A phenylalanine sits in a loop just past a short strand of the target, the Zer-1-like leucine-rich repeats region domain-containing protein of Trichonephila clavata (possibly a single domain of it). That loop, the strand and a neighbouring helix form the site for a 63-residue minibinder. All structures and outcomes here are model predictions, untested by experiment.

Target: MPVEDNTVSAVCKCLQHLQELILFNQQKIDKCIIEIFQLQNLVKLDLSYCRNISQFSYQEAVLDLKTVNLKYLILTNATISDADLFKLLKCNQNIRHLEVSSTCISNKTLNMICKNLLLLECLILSSCSEISDSGLTGEFENYFDSLTPTPLSNLKYLTELYLSQNSLITNESCIKAIQFPKLETLFLNNCPGLILSEEFKSKLKMQNPCLHDFNISN

Starting binder: MRLEYVPPEDVEEYEAEAEEDGENTRVAEIDGAYFRLTGDSSVPVRAALFALLDAGLLRAFGV

The two are predicted to dock like this:
């Protein structure tokens, strides 16, 4: 039987000290996100492919957000708005593992991640149609008086980066932004803005000395 | 403690894994859906099962 909204709400009220909640691919939950975001001890949350949680429910849930100790957040294919995602991530700066593939995450929110979520080890941003070169490089025409951009490379602990299926990124931004001392895994599959030359691939490998799981194709 | 949704087609696999983990991991049916509960030092799985039973979310669990 599918997981029902009222079931999750009741479970959250009953098990208030829950540390990990894995609820992937649930199509009958919506308003229970309000109770999920009251779980003060939550460290790991997976709501991937929960496509019927409304943006209104996310907005209500972040108004009095009590879930502020997340280390692992999986929201692949979630309906959360960029504005509410920004608020959620701003309140959970100790995240080490973030999956927001197939969301409407903006370059602005990615820049906030690069500035604040400094403990990130794994960042999964595949199929994020709003992400472009400026999100990777931190070079925004509209961010006044910033003389020092904050690129993706500011995430010094990153070991895994997934950027597959992003149509608005180019070779130049990847060379500028994908430089990490500890990166082991890089996915850049099906990015139509990339020209896949051996020179480009070699440059990325040279910039990332620990890279051994490199996946790039079109 | 951890609460994880179990797809119906995977229940046997999850139950086998829970048996290997011993008494700290249990697959339970909550309102007709299957979940795997894994306890920790602050909330043992048995305490969580009793709380769910008292709330009417479980029908019963084995002794």
């Amino acid at each position: 039987m599918p997981v029902e909204d009222n079931t999750v709400s009741a479970v959250c009220k009953c098990l208030q000290h829950l540390q990990e909640l894995i609820l992937f691919n649930q199509q009958k939950i919506d308003k229970c996100i309000i109770e999920i975001f009251q779980l003060q001890n939550l460290v790991k949350l997976d709501l991937s492919y929960c496509r019927n949680i409304s943006q209104f429910s996310y907005q209500e849930a972040v108004l009095d957000l009590k879930t502020v100790n997340l280390k692992y957040l999986i929201l692949t294919n979630a309906t959360i708005s960029d504005a509410d995602l920004f608020k959620l991530l701003k309140c959970n700066q100790n995240i080490r593992h973030l999956e927001v593939s197939s969301t409407c995450i903006s370059n602005k929110t990615l820049n906030m991640i690069c500035k604040n979520l400094l403990l990130l080890e794994c960042l999964i941003l595949s199929s994020c149609s709003e992400i472009s070169d400026s999100g990777l490089t931190g070079e925004f025409e509209n961010y006044f008086d910033s003389l020092t951009p904050t690129p993706l490379s500011n995430l010094k602990y990153l070991t895994e980066l997934y950027l597959s299926q992003n149509s608005l990124i180019t070779n130049e931004s990847c060379i500028k932004a994908i430089q990490f001392p500890k990166l082991e895994t890089l996915f850049l599959n099906n990015c139509p803005g990339l020209i896949l030359s051996e020179e480009f691939k070699s440059k990325l490998k040279m910039q990332n000395p620990c890279l051994h799981d490199f996946n790039i194709s079109n | 403690m951890r609460l994880e949704y179990v797809p119906p087609e995977d229940v046997e696999e999850y139950e086998a894994e829970a048996e290997e983990d011993g008494e700290n991991t249990r697959v339970a049916e909550i309102d007709g859906a299957y979940f795997r509960l894994t306890g920790d030092s602050s909330v043992p799985v048995r305490a969580a099962l009793f709380a769910l039973l008292d709330a009417g979310l479980l029908r019963a669990f084995g002794v």

The binder's first strand pairs with the target's through backbone hydrogen bonds to Glu20 and Ile22. Each trial edits the parent, the best design so far. Edited residues are always the binder's, and the residues they touch are the target's.

Problem: Pro7 rests on Phe24, and Leu52 on Cys14 and Leu15. Could alanine in place of Pro7 and isoleucine in place of Leu52 strengthen binding?

Solution: No, predicted binding weakens. Ala7 makes no lasting contact, and Ile52 keeps only Leu15. Isoleucine branches nearer the backbone, which may limit its reach, though either edit could be responsible.

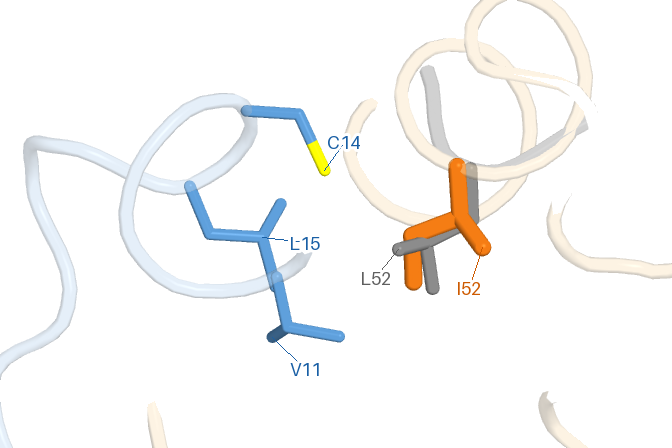
Isoleucine in place of Leu52 by the target's Cys14 and Leu15, with the old side chain gray, the new orange and the target blue. Here and below, any dashes link polar atoms that lie close in one sampled model; the discussion ignores those that don't recur across predictions.

Problem: The binder's Met1 touches Leu18 and hydrogen-bonds to Gln19 and Glu20, while Ala33 touches Val3. How do isoleucine in place of Met1 and leucine in place of Ala33 compare with the parent?

Solution: They probably underperform it. Ile1 loses a hydrogen bond to Gln19, and Leu33 meets Glu4 and Thr7 instead of Val3. The binder gains contacts at Val11, but its Tyr5 leaves Val3, Leu23 and Phe24, suggesting that added bulk shifts the fit.

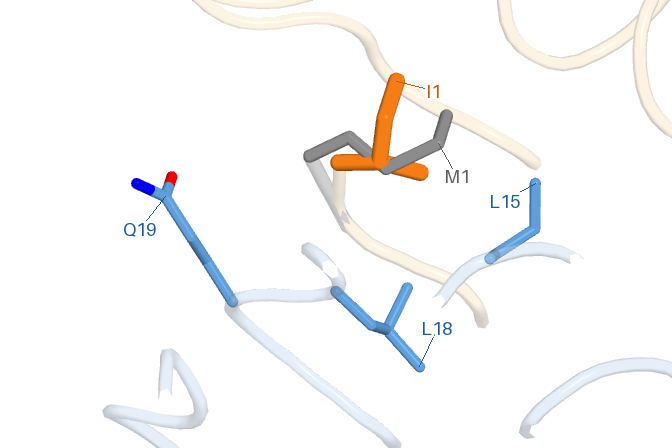
Isoleucine in place of Met1, near the target's Leu18 and Gln19.

Problem: Ala33 and Phe35 both lie against Val3. Where does a variant with tyrosine in place of Ala33 and histidine in place of Phe35 land?

Solution: Far below the parent, with no reliable binding arrangement predicted. Tyrosine may crowd the space, and polar histidine may suit a valine poorly.

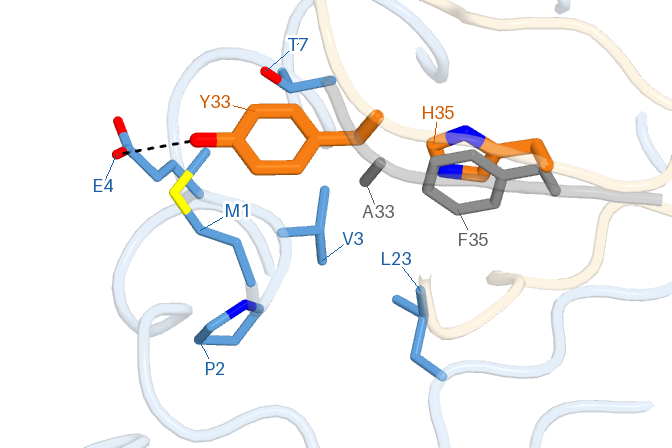
Tyrosine in place of Ala33 and histidine in place of Phe35, near the target's Val3 and Thr7.

Problem: Gly32 forms a backbone hydrogen bond with the target's Met1, and Ala55 grazes Cys14. Could alanine in place of Gly32 and glutamine in place of Ala55 improve affinity?

Solution: No, modelled affinity falls. Gln55 settles against Cys14, but Ala32 loses the hydrogen bond and the binder's Leu57 leaves Val11. The loop may need glycine's backbone freedom.

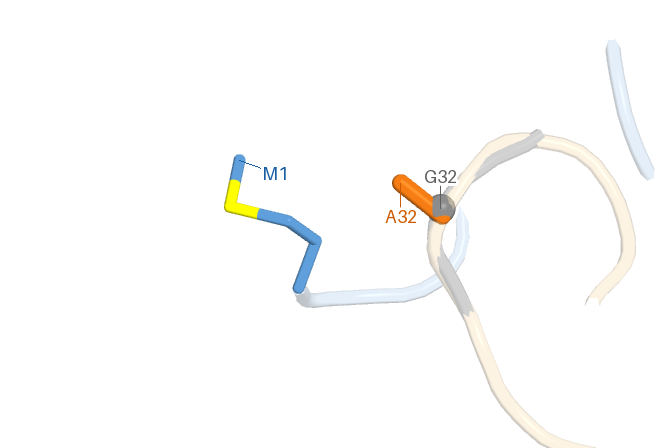
Alanine in place of Gly32, beside the target's Met1.

Problem: Tyr5 touches Val3, Leu23, Phe24 and Gln26, while Tyr34 has no regular partner. How do leucine in place of Tyr5 and phenylalanine in place of Tyr34 fare?

Solution: They are predicted to trail the parent. Leu5 keeps the backbone bond to Ile22 but packs only on Gln26, and the binder's Pro7 leaves Phe24. Phe34 stays clear of the target. Leucine seems too small to span this patch.

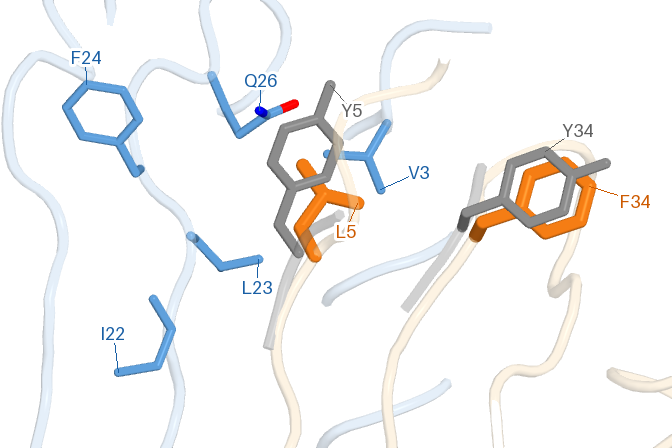
Leucine in place of Tyr5 and phenylalanine in place of Tyr34, with the target's Val3, Phe24 and Gln26.

Problem: Asp31 touches and hydrogen-bonds to Thr7, while Ala51 skims Cys14 and Leu15. Where do valine in place of Asp31 and methionine in place of Ala51 leave the design?

Solution: Far below the parent, as the prediction finds no convincing placement. Valine's side chain cannot hydrogen-bond, and methionine may crowd the target's helix.

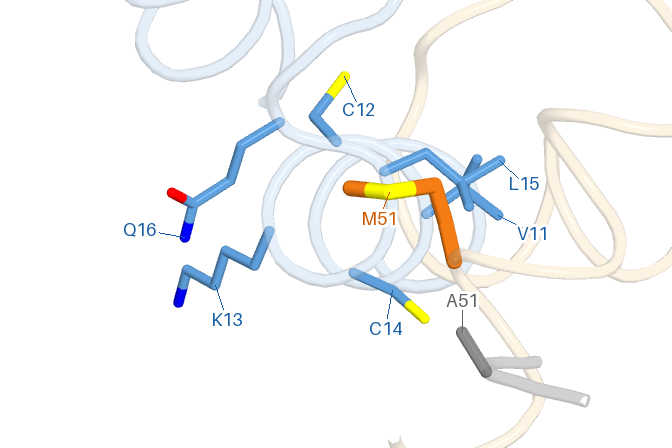
Methionine in place of Ala51, laid onto the parent's pose near the target's Cys14 and Leu15.

Problem: Tyr5 spans the patch from Val3 to Gln26, and Ala48 brushes Leu15. Could leucine in place of Tyr5 and serine in place of Ala48 boost binding?

Solution: No, expected binding drops sharply. Leu5 reaches Val3 and Gln26 but misses Leu23 and Phe24, while Ser48 still only brushes Leu15. The fall exceeds that of the earlier Leu5 variant, hinting that serine unsettles the binder's helix or suits this greasy spot poorly.

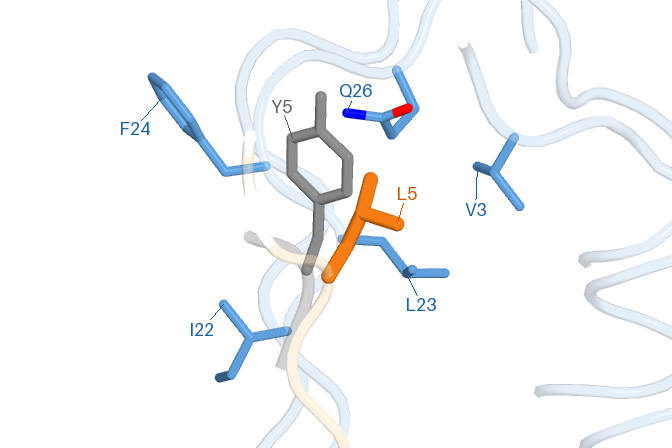
Leucine in place of Tyr5, by the target's Val3, Phe24 and Gln26.

Problem: Neither Leu53 nor Ala60 consistently touches the target. How do arginine in place of Leu53 and glutamate in place of Ala60 measure up?

Solution: They probably outperform the parent, and both are carried forward. Neither new residue engages the target, so contacts do not explain the gain. Charged side chains may simply suit these positions on the binder.

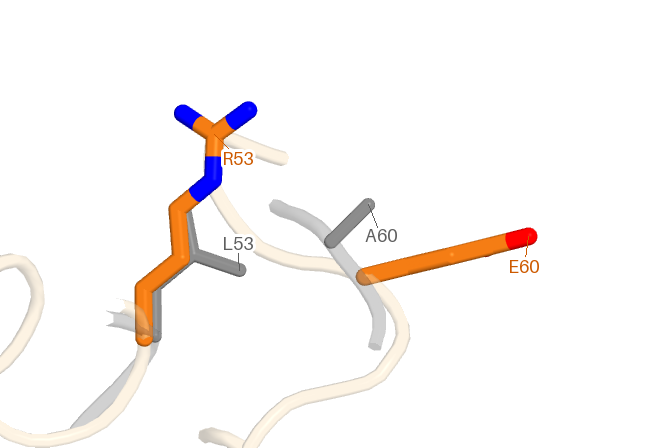
Arginine in place of Leu53 and glutamate in place of Ala60, with no target residue close enough to draw.

Problem: Ala48 now rests on Leu15, and Leu52 on Cys14 and Leu15. Where does a variant with aspartate in place of Ala48 and methionine in place of Leu52 stand?

Solution: Far below the parent in the prediction, although both keep their partners. Holding a charge against leucine is plausibly costly, echoing polar Ser48, but methionine may contribute.

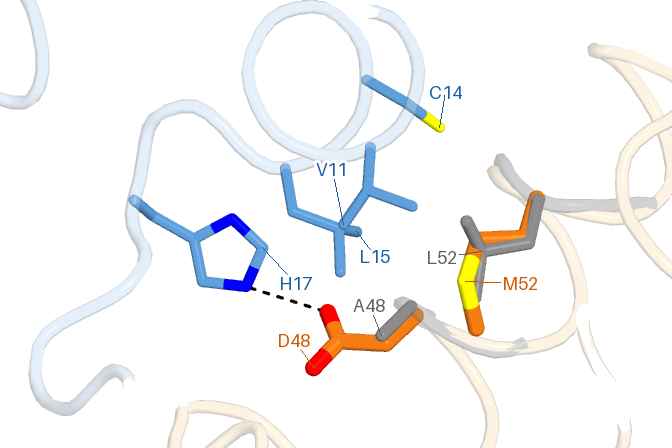
Aspartate in place of Ala48 and methionine in place of Leu52, by the target's Cys14 and Leu15.

Problem: Tyr5 still reaches Phe24 and its neighbours, while Glu13 has no stable contact. Could phenylalanine in place of Tyr5 and arginine in place of Glu13 tighten binding?

Solution: No, computed binding is weaker. Phe5 keeps Val3, Leu23 and Gln26 but loses Phe24, and Arg13 finds no partner. Without the hydroxyl, the ring may sit less well.

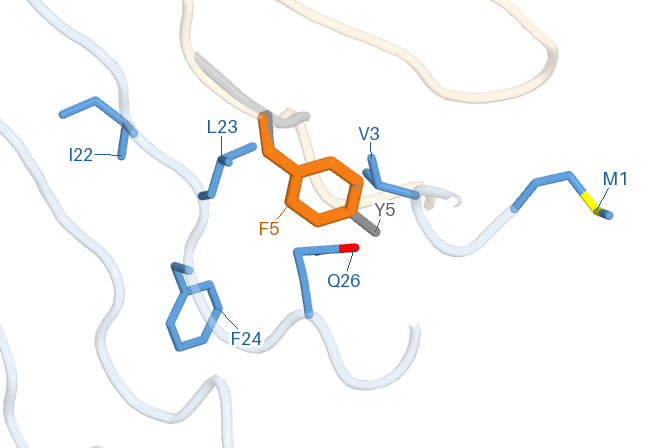
Phenylalanine in place of Tyr5, near the target's Leu23, Phe24 and Gln26.

Problem: Arg26, unlike Tyr5, makes no lasting target contact. How does glutamine in place of Arg26 perform alongside phenylalanine in place of Tyr5?

Solution: The pair probably falls short of the parent. Phe5 loses both Leu23 and Phe24, while the new glutamine stays uninvolved. A second decline casts suspicion on the shared edit.

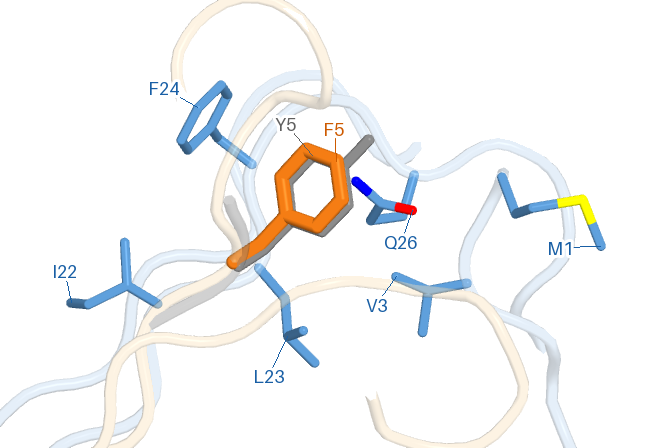
Phenylalanine in place of Tyr5, with the target's Val3, Leu23 and Phe24.

Problem: The binder's Met1 bonds through its backbone to Gln19 and Glu20, and Asp31 bonds to Thr7. Where do serine in place of Met1 and asparagine in place of Asp31 rank?

Solution: Below the parent, by prediction. Ser1 preserves the backbone bonds, but Asn31 touches Thr7 without a hydrogen bond, and the binder's Ala33 leaves Val3. Charged aspartate may be the better acceptor for threonine's hydroxyl.

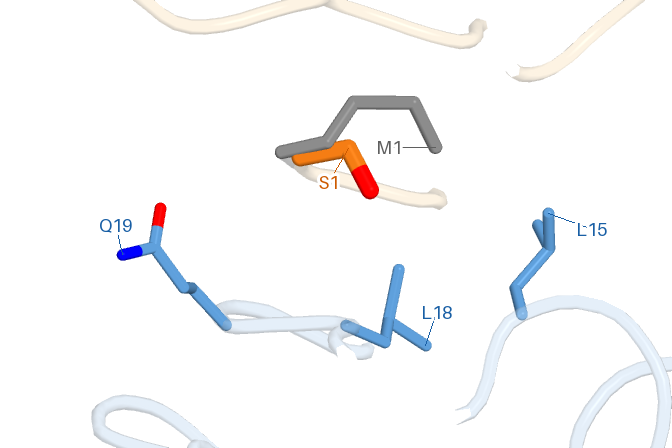
Serine in place of Met1, near the target's Leu18 and Gln19.

Problem: Tyr5 covers Val3, Leu23, Phe24 and Gln26, while Thr25 has no steady partner. Could tryptophan in place of Tyr5 and valine in place of Thr25 raise affinity?

Solution: Yes, predicted affinity rises, and this becomes the parent. Trp5 keeps all of tyrosine's partners, though the binder's Pro7 leaves Phe24. The broader ring may cover the patch better, or Val25, which does not engage the target, may stabilize its own strand.

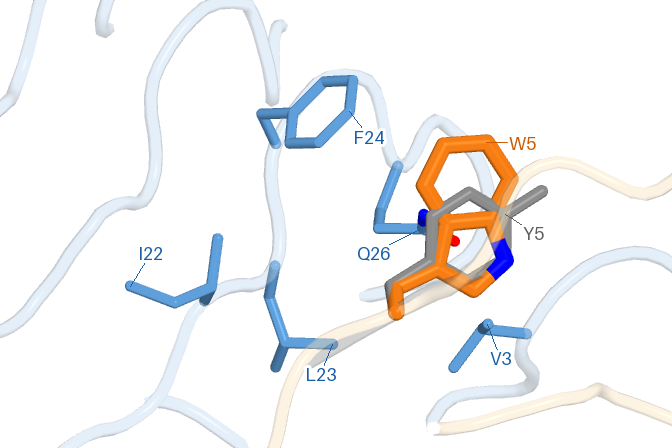
Tryptophan in place of Tyr5, by the target's Val3, Leu23, Phe24 and Gln26.

Problem: Trp5 now occupies that patch, and Pro8 has no regular contact. How do phenylalanine in place of Trp5 and glutamate in place of Pro8 compare?

Solution: They likely underperform the parent. Phe5 retains the same partners, Glu8 hydrogen-bonds to the backbone of the target's Met1, and the binder's Pro7 regains Phe24. These contacts do not account for the decline, though a smaller ring may bury less surface.

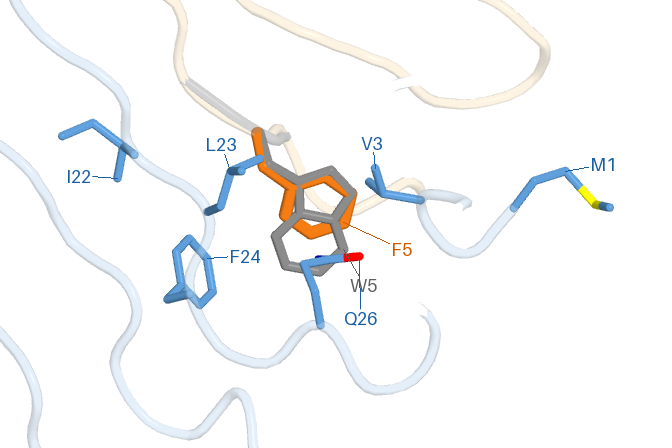
Phenylalanine in place of Trp5, near the target's Met1, Val3 and Phe24.

Problem: Gly62 lacks a steady partner, while Trp5 lies against Phe24 and its neighbours. Where do phenylalanine in place of Trp5 and aspartate in place of Gly62 land?

Solution: Below the parent in the model. Phe5 loses Phe24, and Asp62 makes no lasting contact. Phenylalanine has now lost with every companion edit, suggesting that this position prefers a larger ring system or one with a polar group.

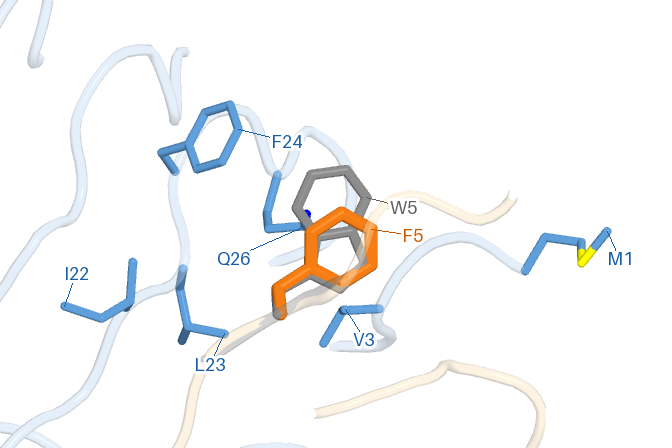
Phenylalanine in place of Trp5, by the target's Leu23, Phe24 and Gln26.

The best design carries Trp5, Val25, Arg53 and Glu60. It is predicted to bind better than the start, with a confidently modelled interface.

Final binder: MRLEWVPPEDVEEYEAEAEEDGENVRVAEIDGAYFRLTGDSSVPVRAALFALRDAGLLREFGV

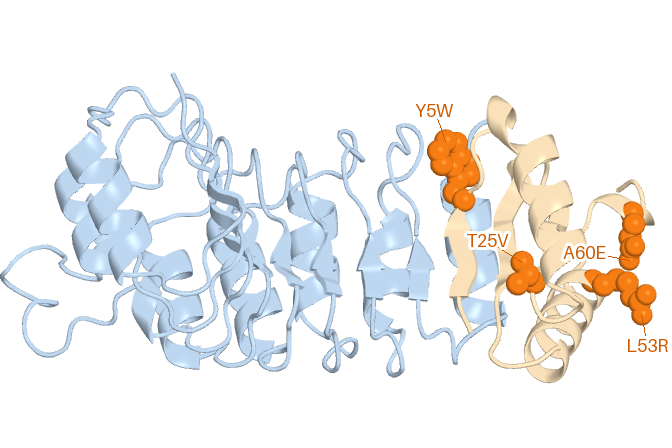
The final complex, with the target pale blue, the binder pale orange and the changed side chains as orange spheres.

The predictions favor keeping the binder's first strand paired with the target's Glu20 and Ile22, with its Arg2 salt-bridged to Glu20 and its Leu3 against Leu18 and Leu21. Position 5 does best with a large aromatic, tryptophan ahead of tyrosine, spanning the target's Val3, Leu23, Phe24 and Gln26. The binder's Asp31 and Gly32 supply hydrogen bonds to Thr7 and Met1, and its small Ala33 and nonpolar Phe35 cover Val3. Against the target's helix, the favored residues are Ala48 and Leu52 around Cys14 and Leu15, with Leu57 on Ala10.

Since edits always came in pairs, each preference is an inference. The predictions argue against leucine or phenylalanine at binder position 5, replacing Asp31 or Gly32, bulk at 33 or 51, and polar side chains at 48.